# Editing a helical minibinder against a Terasakiella hydrogenase maturation protease

The surface this binder covers is a patch of helices and neighboring loops on a hydrogenase maturation protease from Terasakiella. It mixes exposed hydrophobic side chains with polar and charged ones, and the 78-residue minibinder lays two helices across it.

Target sequence: MHKNAHTHIICFGNPLHGDDGFGTAVFKALSQQDLGTDVKLMDGGTSSLSALNLFEGCEQAIVVDALKDDTGTVGLSWHSAEHFKAQTHAGEISSHGLGVGAILQGLDILAEDQKVVEDIKVLTCTVASPKTFKMELSAEVGAKVDEAVGLILDHVSQGGSL

Starting binder: SKKKKKEEKEELKLEIMENMEQIEELRKQFFKLIEKMEQQGMSEKKIKAFIDWFKKQERKLIKKLEAFIKKLKAAESN

Predicted starting complex, target first:
Amino acid sequence: MHKNAHTHIICFGNPLHGDDGFGTAVFKALSQQDLGTDVKLMDGGTSSLSALNLFEGCEQAIVVDALKDDTGTVGLSWHSAEHFKAQTHAGEISSHGLGVGAILQGLDILAEDQKVVEDIKVLTCTVASPKTFKMELSAEVGAKVDEAVGLILDHVSQGGSL
Amino acid sequence: SKKKKKEEKEELKLEIMENMEQIEELRKQFFKLIEKMEQQGMSEKKIKAFIDWFKKQERKLIKKLEAFIKKLKAAESN
């Protein structure tokens, strides 16, 4: 029997493409934590349409991904699902599949006939031009992983159903 | 340098192959999902909306692939 967790943490990334592996690194770091029974940590990285299923059965979803920023600034930011869906794809980074913005749009189409989680927040790390076919994060992006873990855990502990 | 240009061409070929495999896999997943939606009795309106949405995403991925192919052709001409 699958137990429904209140919160799904869904990390997207491609660890073969440098800083596009940010979400994968956060996934690995969170996997070392005791998240309790109310939180389910999920890897969304390699299958984009199947990622729609990762949003089933929870009351809150936290999405983690990298976001290309041509200004070159590295930083962490929270986004609402609505804000993220409305963005142009100019800043979106995805080496596999549709990207998070498109996945969230796909969920809206499904929501007309099915209950879908409404409390969705997206945590991004902005990255400068990610290096293709590198298996490691840049030092600057790598330094953001622990900070991202802290932000996610703070959000979960404060009852992100707010 | 010749070595850096050779490395750039090889990276472009890998990007092209990776993107082609990604599009093929997404198409397979899409058709399986459509079959499932039909079997579950989802409305024709919902299925049409999902198809239209997927076609838009597919075109974006194809444009990305075409951009890599164009870069490779330019690199091979030099």
């Amino acid at each position: 029997m699958h137990k429904n967790a209140h919160t799904h943490i869904i990390c997207f990334g491609n660890p073969l493409h440098g800083d596009d592996g940010f979400g994968t690194a956060v996934f690995k770091a969170l996997s070392q934590q005791d998240l309790g029974t109310d939180v389910k940590l999920m890897d969304g990285g390699t299958s984009s349409l199947s990622a729609l299923n990762l949003f089933e059965g929870c009351e809150q979803a936290i999405v983690v991904d990298a976001l290309k920023d041509d200004t070159g600034t590295v930083g962490l930011s929270w986004h609402s699902a609505e804000h993220f869906k409305a963005q142009t794809h100019a800043g979106e980074i995805s080496s596999h599949g549709l990207g998070v913005g498109a996945i969230l749009q796909g969920l809206d189409i499904l929501a007309e006939d099915q209950k879908v989680v409404e409390d969705i927040k997206v945590l991004t790390c902005t990255v400068a031009s990610p290096k293709t076919f590198k298996m490691e994060l840049s030092a600057e992006v790598g330094a953001k992983v622990d900070e991202a873990v802290g932000l996610i855990l703070d959000h979960v502990s404060q009852g992100g159903s707010l | 340098s010749k070595k850096k240009k050779k490395e750039e061409k090889e990276e472009l070929k890998l990007e092209i192959m990776e993107n082609m495999e990604q599009i093929e896999e997404l198409r397979k997943q899409f058709f399986k999902l459509i079959e499932k939606m039909e079997q579950q009795g989802m409305s024709e309106k919902k299925i049409k909306a999902f198809i239209d949405w997927f076609k838009k995403q597919e075109r974006k991925l194809i444009k990305k692939l075409e951009a890599f192919i164009k870069k490779l052709k330019a690199a091979e001409s030099n």

Every structure and binding effect here comes from computation, not from experiment. Each mutant is built on, and compared with, the best design so far, called the incumbent. Edits always refer to the binder.

## Q29M

True or false: with Q29M, predicted binding falls below the incumbent's.

Prediction: True, it binds less well. In the binder's first helix, Gln29 rests against target Leu49 and hydrogen-bonds to its backbone. Methionine has similar reach but no amide, which may be why the mutant yields no reliable bound structure.

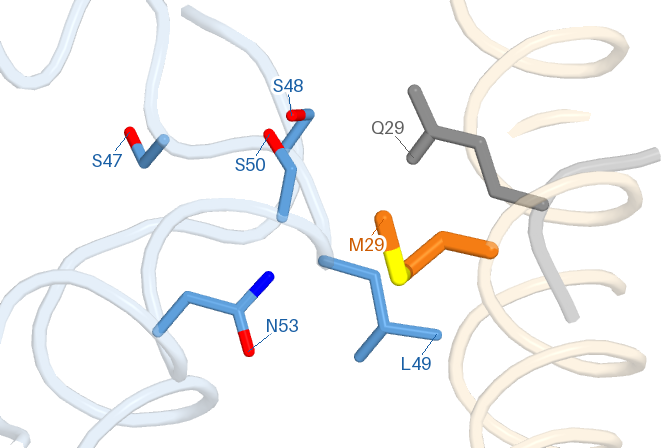
Q29M beside target Ser48, Leu49 and Ser50, with the old side chain gray, the new one orange and target residues blue. In every panel, a dashed line is a polar contact in that particular model; the text counts only contacts that most of the models share.

## Q29R

What's the predicted binding outcome of Q29R?

Prediction: A large reduction. Again no dependable complex emerges. Arginine can donate hydrogen bonds, but its length and charge probably fit poorly where glutamine meets target Leu49.

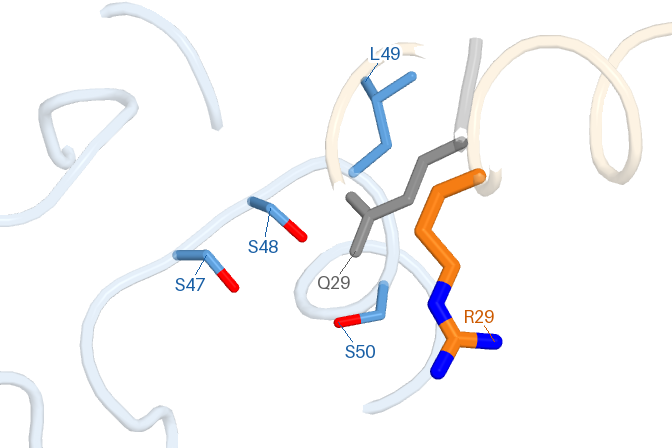
Q29R near target Ser48, Leu49 and Ser50.

## F54Y+L61V

Is F54Y+L61V a predicted gain in affinity?

Prediction: No, affinity is essentially unchanged. In the second helix, Tyr54 leans on target Leu49 just as Phe54 does. Binder Leu61 only grazes target Gly97 and Leu98, and valine still brushes Gly97, so little changes at the interface.

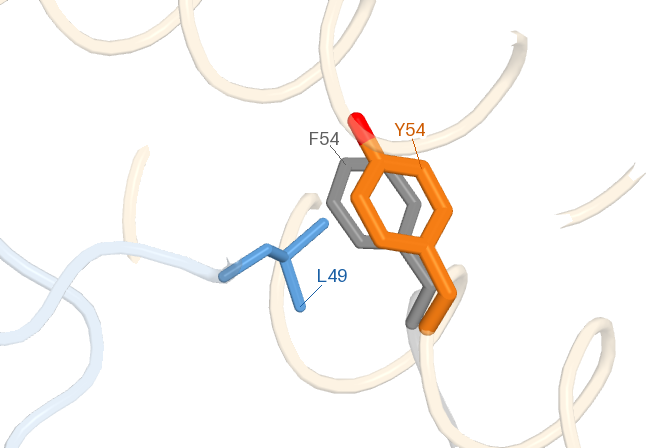
F54Y against target Leu49.

## W53H

True or false: W53H weakens predicted binding.

Prediction: True, and by a lot. Binder Trp53, in the second helix, covers target Leu49, Leu98, Ala102, Gly106 and Ile109. Histidine is likely too small and polar for this greasy patch, and the mutant has no convincing placement.

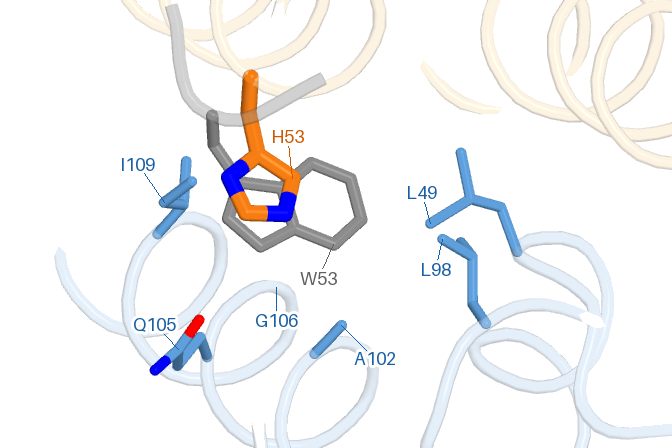
W53H among target Leu49, Leu98, Ala102, Gly106 and Ile109.

## F50Y

What does F50Y do to predicted binding?

Prediction: It drops sharply. One turn from Trp53, binder Phe50 nestles against target Leu52 and Ile109. With tyrosine the bound arrangement becomes uncertain, plausibly because the added hydroxyl lands among hydrophobic groups without a partner.

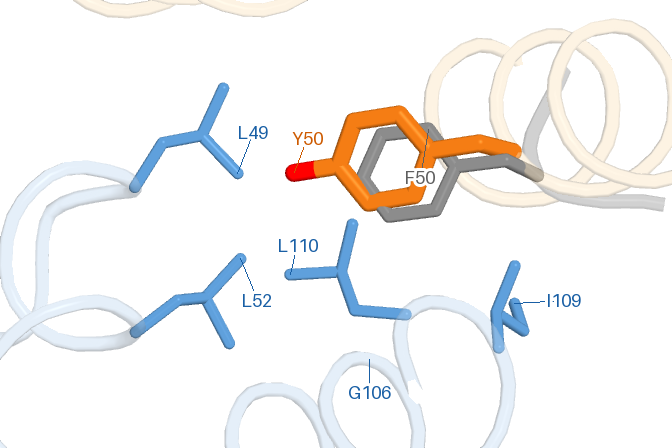
F50Y near target Leu52, Ile109 and Leu110.

## Q40R

Is Q40R expected to raise affinity?

Prediction: Yes, affinity improves. At the end of the first helix, Gln40 makes no lasting contact with the target. The longer arginine hydrogen-bonds to target Gln114, apparently extending the interface at its rim. Q40R is carried forward.

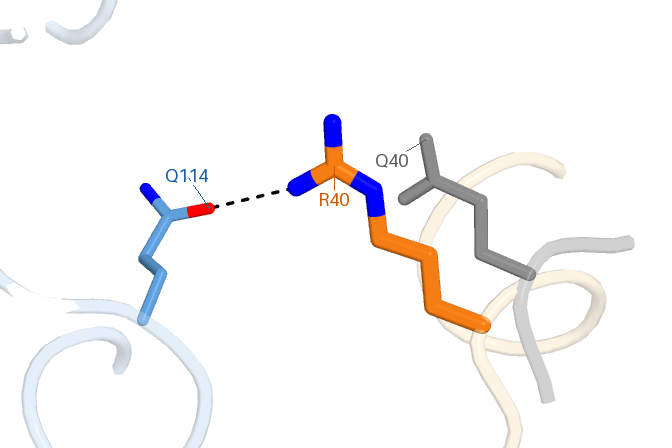
Q40R beside target Gln114.

## E8R

True or false: with E8R, the modelled binder no longer matches the incumbent's affinity.

Prediction: False; it binds about as well. Neither residue at position 8, early in the first helix, steadily touches the target. Elsewhere, binder Glu15 picks up target Thr132, and binder Gln22 picks up His96 and Gly97, without evident benefit. The edit is dropped.

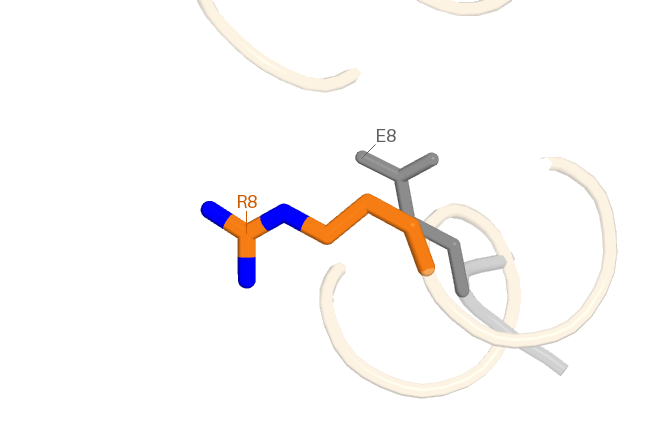
E8R, with no target residue close enough to draw.

## W53F

What's the computed binding outcome of W53F?

Prediction: No meaningful shift. Phenylalanine gives up target Leu98 but keeps Leu49, Ala102, Gly106 and Ile109. Meanwhile binder Leu33 gains contact with target Leu49 as Phe54 loses it. A smaller ring seems adequate if it is hydrophobic. The incumbent keeps Trp53.

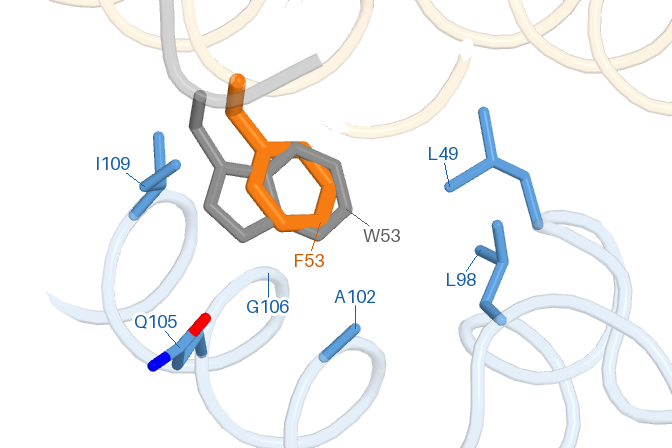
W53F among target Leu49, Leu98, Ala102, Gly106 and Ile109.

## A49F

Is A49F a predicted gain-of-affinity substitution?

Prediction: No, it reduces affinity. Binder Ala49, in the second helix, only skims target Ile109, whereas phenylalanine presses against it. The contacts don't explain the loss, but they show that more hydrophobic contact is not automatically better.

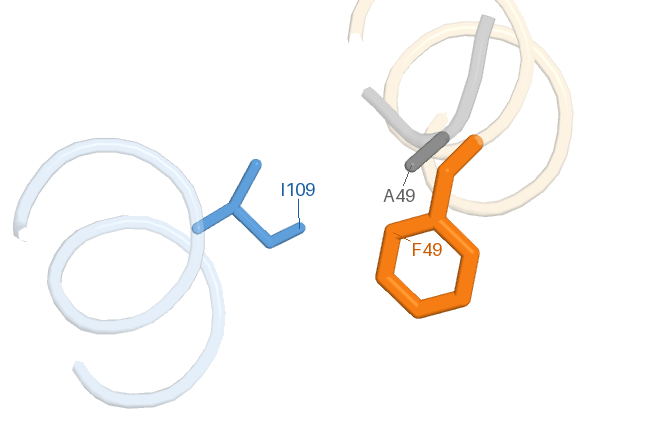
A49F beside target Ile109.

## Q29N

True or false: Q29N lowers predicted affinity.

Prediction: True, it binds less well. In the incumbent, Gln29 hydrogen-bonds to target Ser48 and the backbone of Leu49 and Ser50. Asparagine touches Leu49 and Ser50 but makes none of those bonds. Binder Glu25 takes over at Ser48, while binder Lys46 loses its salt bridge to target Asp113. Taken with methionine and arginine, this suggests that both the amide and its reach matter.

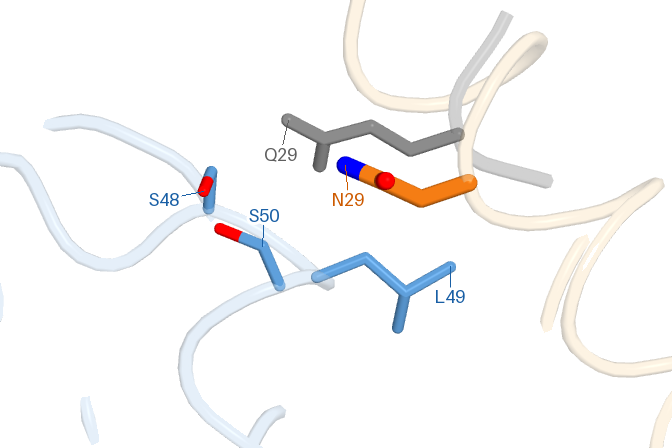
Q29N near target Ser48, Leu49 and Ser50.

## Q22K+F54A

How does predicted binding respond to Q22K+F54A?

Prediction: With a steep decline, and no trustworthy complex. Binder Gln22, in the first helix, lightly touches target Gly97, and binder Phe54 contacts target Leu49. Removing the ring could undermine packing, or lysine could be unwelcome by the loop; the pair cannot separate these possibilities.

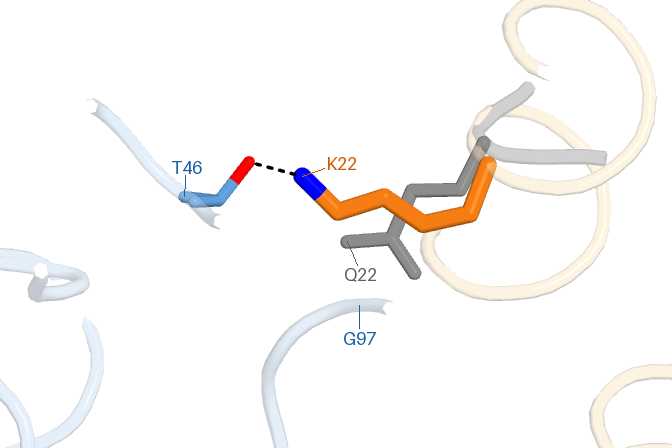
Q22K near target Thr46 and Gly97.

## E15I+F50W

Is E15I+F50W expected to increase affinity?

Prediction: No, affinity falls. In the first helix, Ile15 keeps glutamate's contact with target Thr132 but loses Phe133. Trp50 adds target Gly106 to phenylalanine's partners Leu52, Ile109 and Leu110, while binder Trp53 loses Gly106 and Phe54 loses Leu49. The larger ring may crowd its neighbors, though either edit could be responsible.

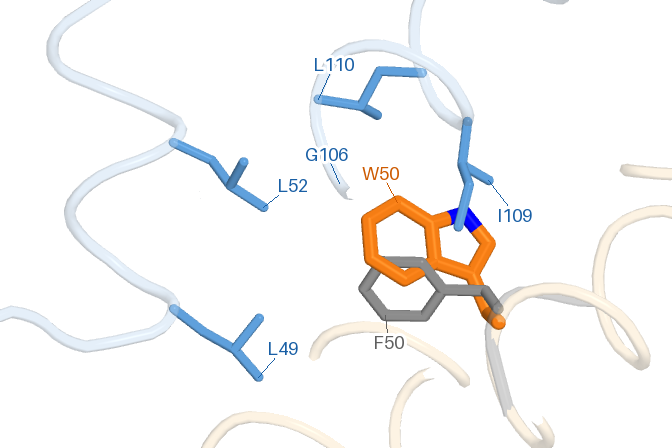
F50W among target Leu52, Gly106, Ile109 and Leu110.

## L26S+Q57P

True or false: L26S+Q57P leaves predicted binding weaker than the incumbent's.

Prediction: True, far weaker, with no credible bound structure. Binder Leu26, in the first helix, contacts target Leu49 and Leu98, and Gln57 meets Leu98 from the second. Serine strips away hydrophobic surface and proline tends to disrupt helices, so either could do the damage.

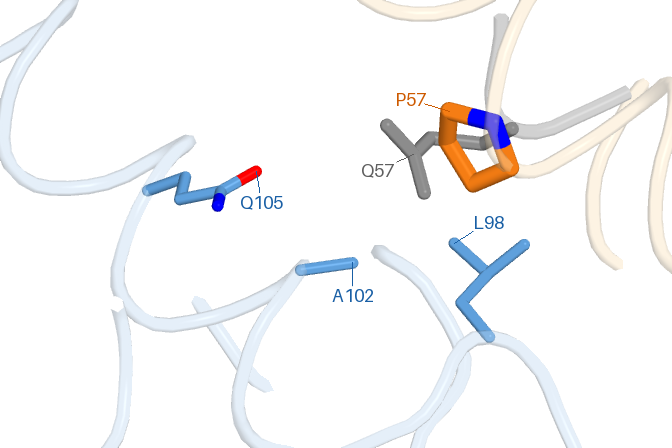
Q57P near target Leu98, Ala102 and Gln105.

## W53R

What's the predicted effect of W53R on binding?

Prediction: A large reduction. No reliable complex is found once arginine replaces the ring lying over target Leu49, Ala102 and Ile109. With histidine also disfavored and phenylalanine tolerated, this patch appears to need a nonpolar partner.

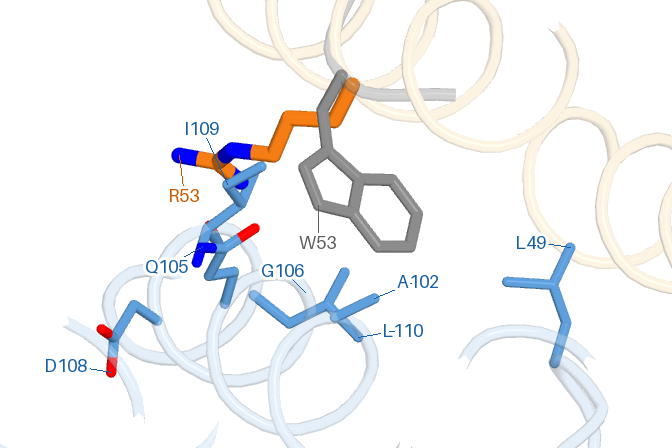
W53R laid onto the earlier design's pose, near target Leu49, Ala102, Gly106 and Ile109.

## K46T

Does K46T bring a computed gain in affinity?

Prediction: Yes, affinity improves. Near the start of the second helix, Lys46 forms salt bridges with target Glu112 and Asp113. Threonine trades them for a hydrogen bond to Asp113 and contact with Ile109. Nearby, binder Arg40 gains a salt bridge to target Glu56, binder Met42 meets Gln114, and the backbone of binder Ser43 bonds to Asp113. The shorter side chain may let this end settle closer. K46T joins Q40R in the incumbent.

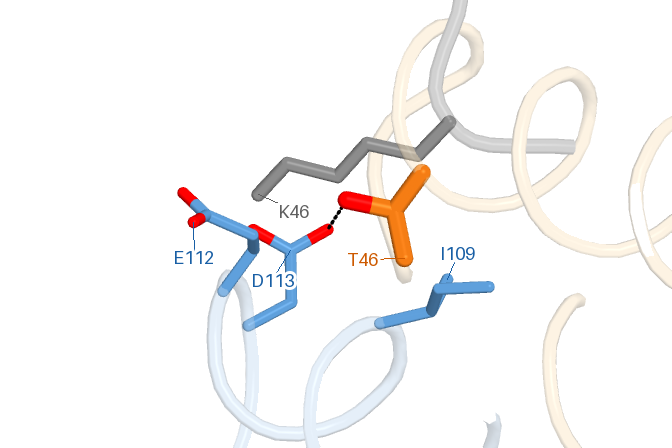
K46T beside target Ile109, Glu112 and Asp113.

## L14F

True or false: L14F costs the binder some predicted affinity.

Prediction: False; it binds about as well. In the first helix, Leu14 touches target Phe133. Phenylalanine also reaches target Leu16 and Thr132, while binder Glu15 loses Phe133. The broader contact brings no clear advantage, so Leu14 stays.

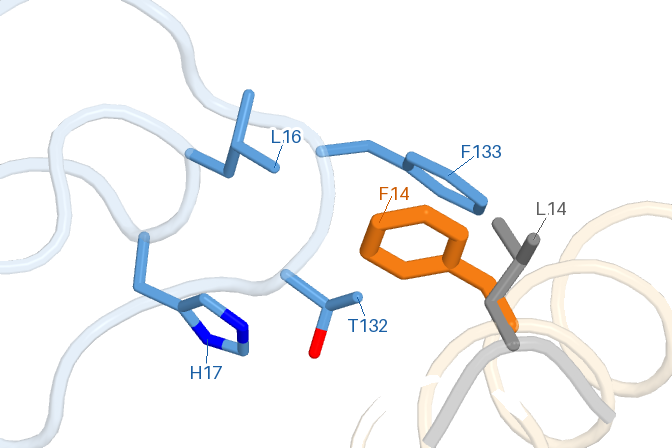
L14F near target Leu16, Thr132 and Phe133.

## A49K+W53F

What's the modelled binding outcome of A49K+W53F?

Prediction: An improvement. Where binder Ala49 skims target Ile109, lysine forms a salt bridge with Glu112, the acid that lost its Lys46 partner. Phe53 again holds the hydrophobic patch except for target Leu98, and binder Phe54 lets go of target Leu49. W53F alone was neutral in an earlier incumbent, which hints at the lysine, but A49K is never tested alone. Both edits are carried forward.

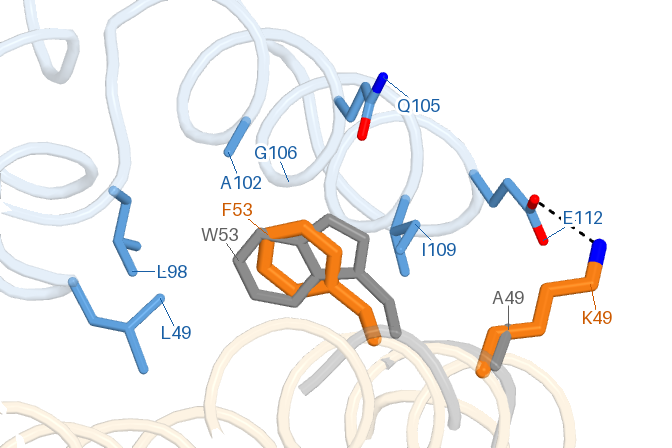
A49K+W53F near target Leu49, Ala102, Gly106, Ile109 and Glu112.

## E15F

Is E15F predicted to strengthen binding?

Prediction: No, affinity is about the same. Phenylalanine keeps Glu15's contact with target Phe133 and adds target His17. As at position 14, an extra ring seems to earn little here, and the edit is left out.

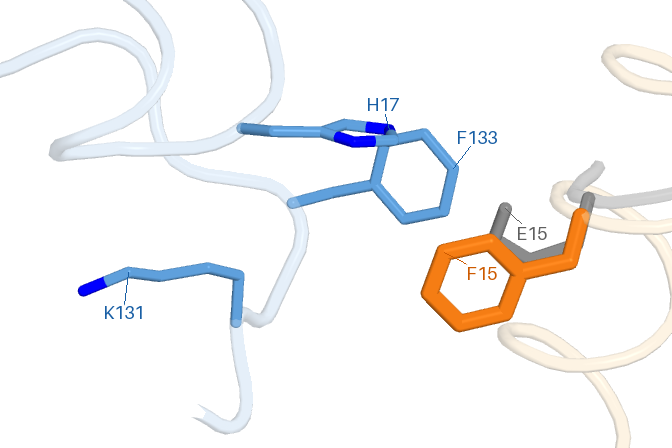
E15F near target His17 and Phe133.

## The best design: Q40R+K46T+A49K+W53F

This design is predicted to bind far better than the starting one, and its modelled interface is a confident one.

Final binder: SKKKKKEEKEELKLEIMENMEQIEELRKQFFKLIEKMEQRGMSEKTIKKFIDFFKKQERKLIKKLEAFIKKLKAAESN

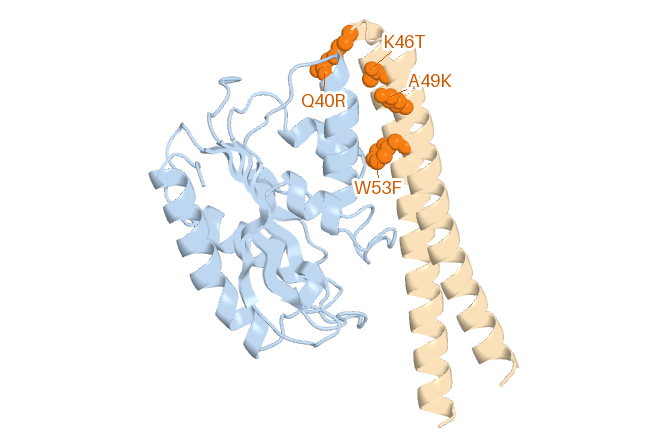
The final complex, with the target pale blue, the binder pale orange and the side chains changed from the start as orange spheres.

## What this target wants

The predictions favor a hydrophobic center over target Leu49, Leu52, Ala102, Gly106 and Ile109. That means phenylalanine at binder position 50 and phenylalanine or tryptophan at 53. Binder Leu26 and Gln57, which cover target Leu98, are sensible to keep along with an aromatic at 54, though all three were changed only in pairs. At 29, glutamine beats every replacement tried, even though its hydrogen bonds are absent from the final model.

The predicted gains come from polar partners around target Glu56, Glu112, Asp113 and Gln114: a long arginine at binder position 40, a short threonine at 46, and probably lysine at 49, alongside Phe53.

The predictions argue against polar or charged side chains at 53, a ring hydroxyl at 50, phenylalanine at 49, and the pairs Q22K+F54A, E15I+F50W and L26S+Q57P. Extra aromatic bulk near target Phe133 adds contacts without a clear predicted benefit.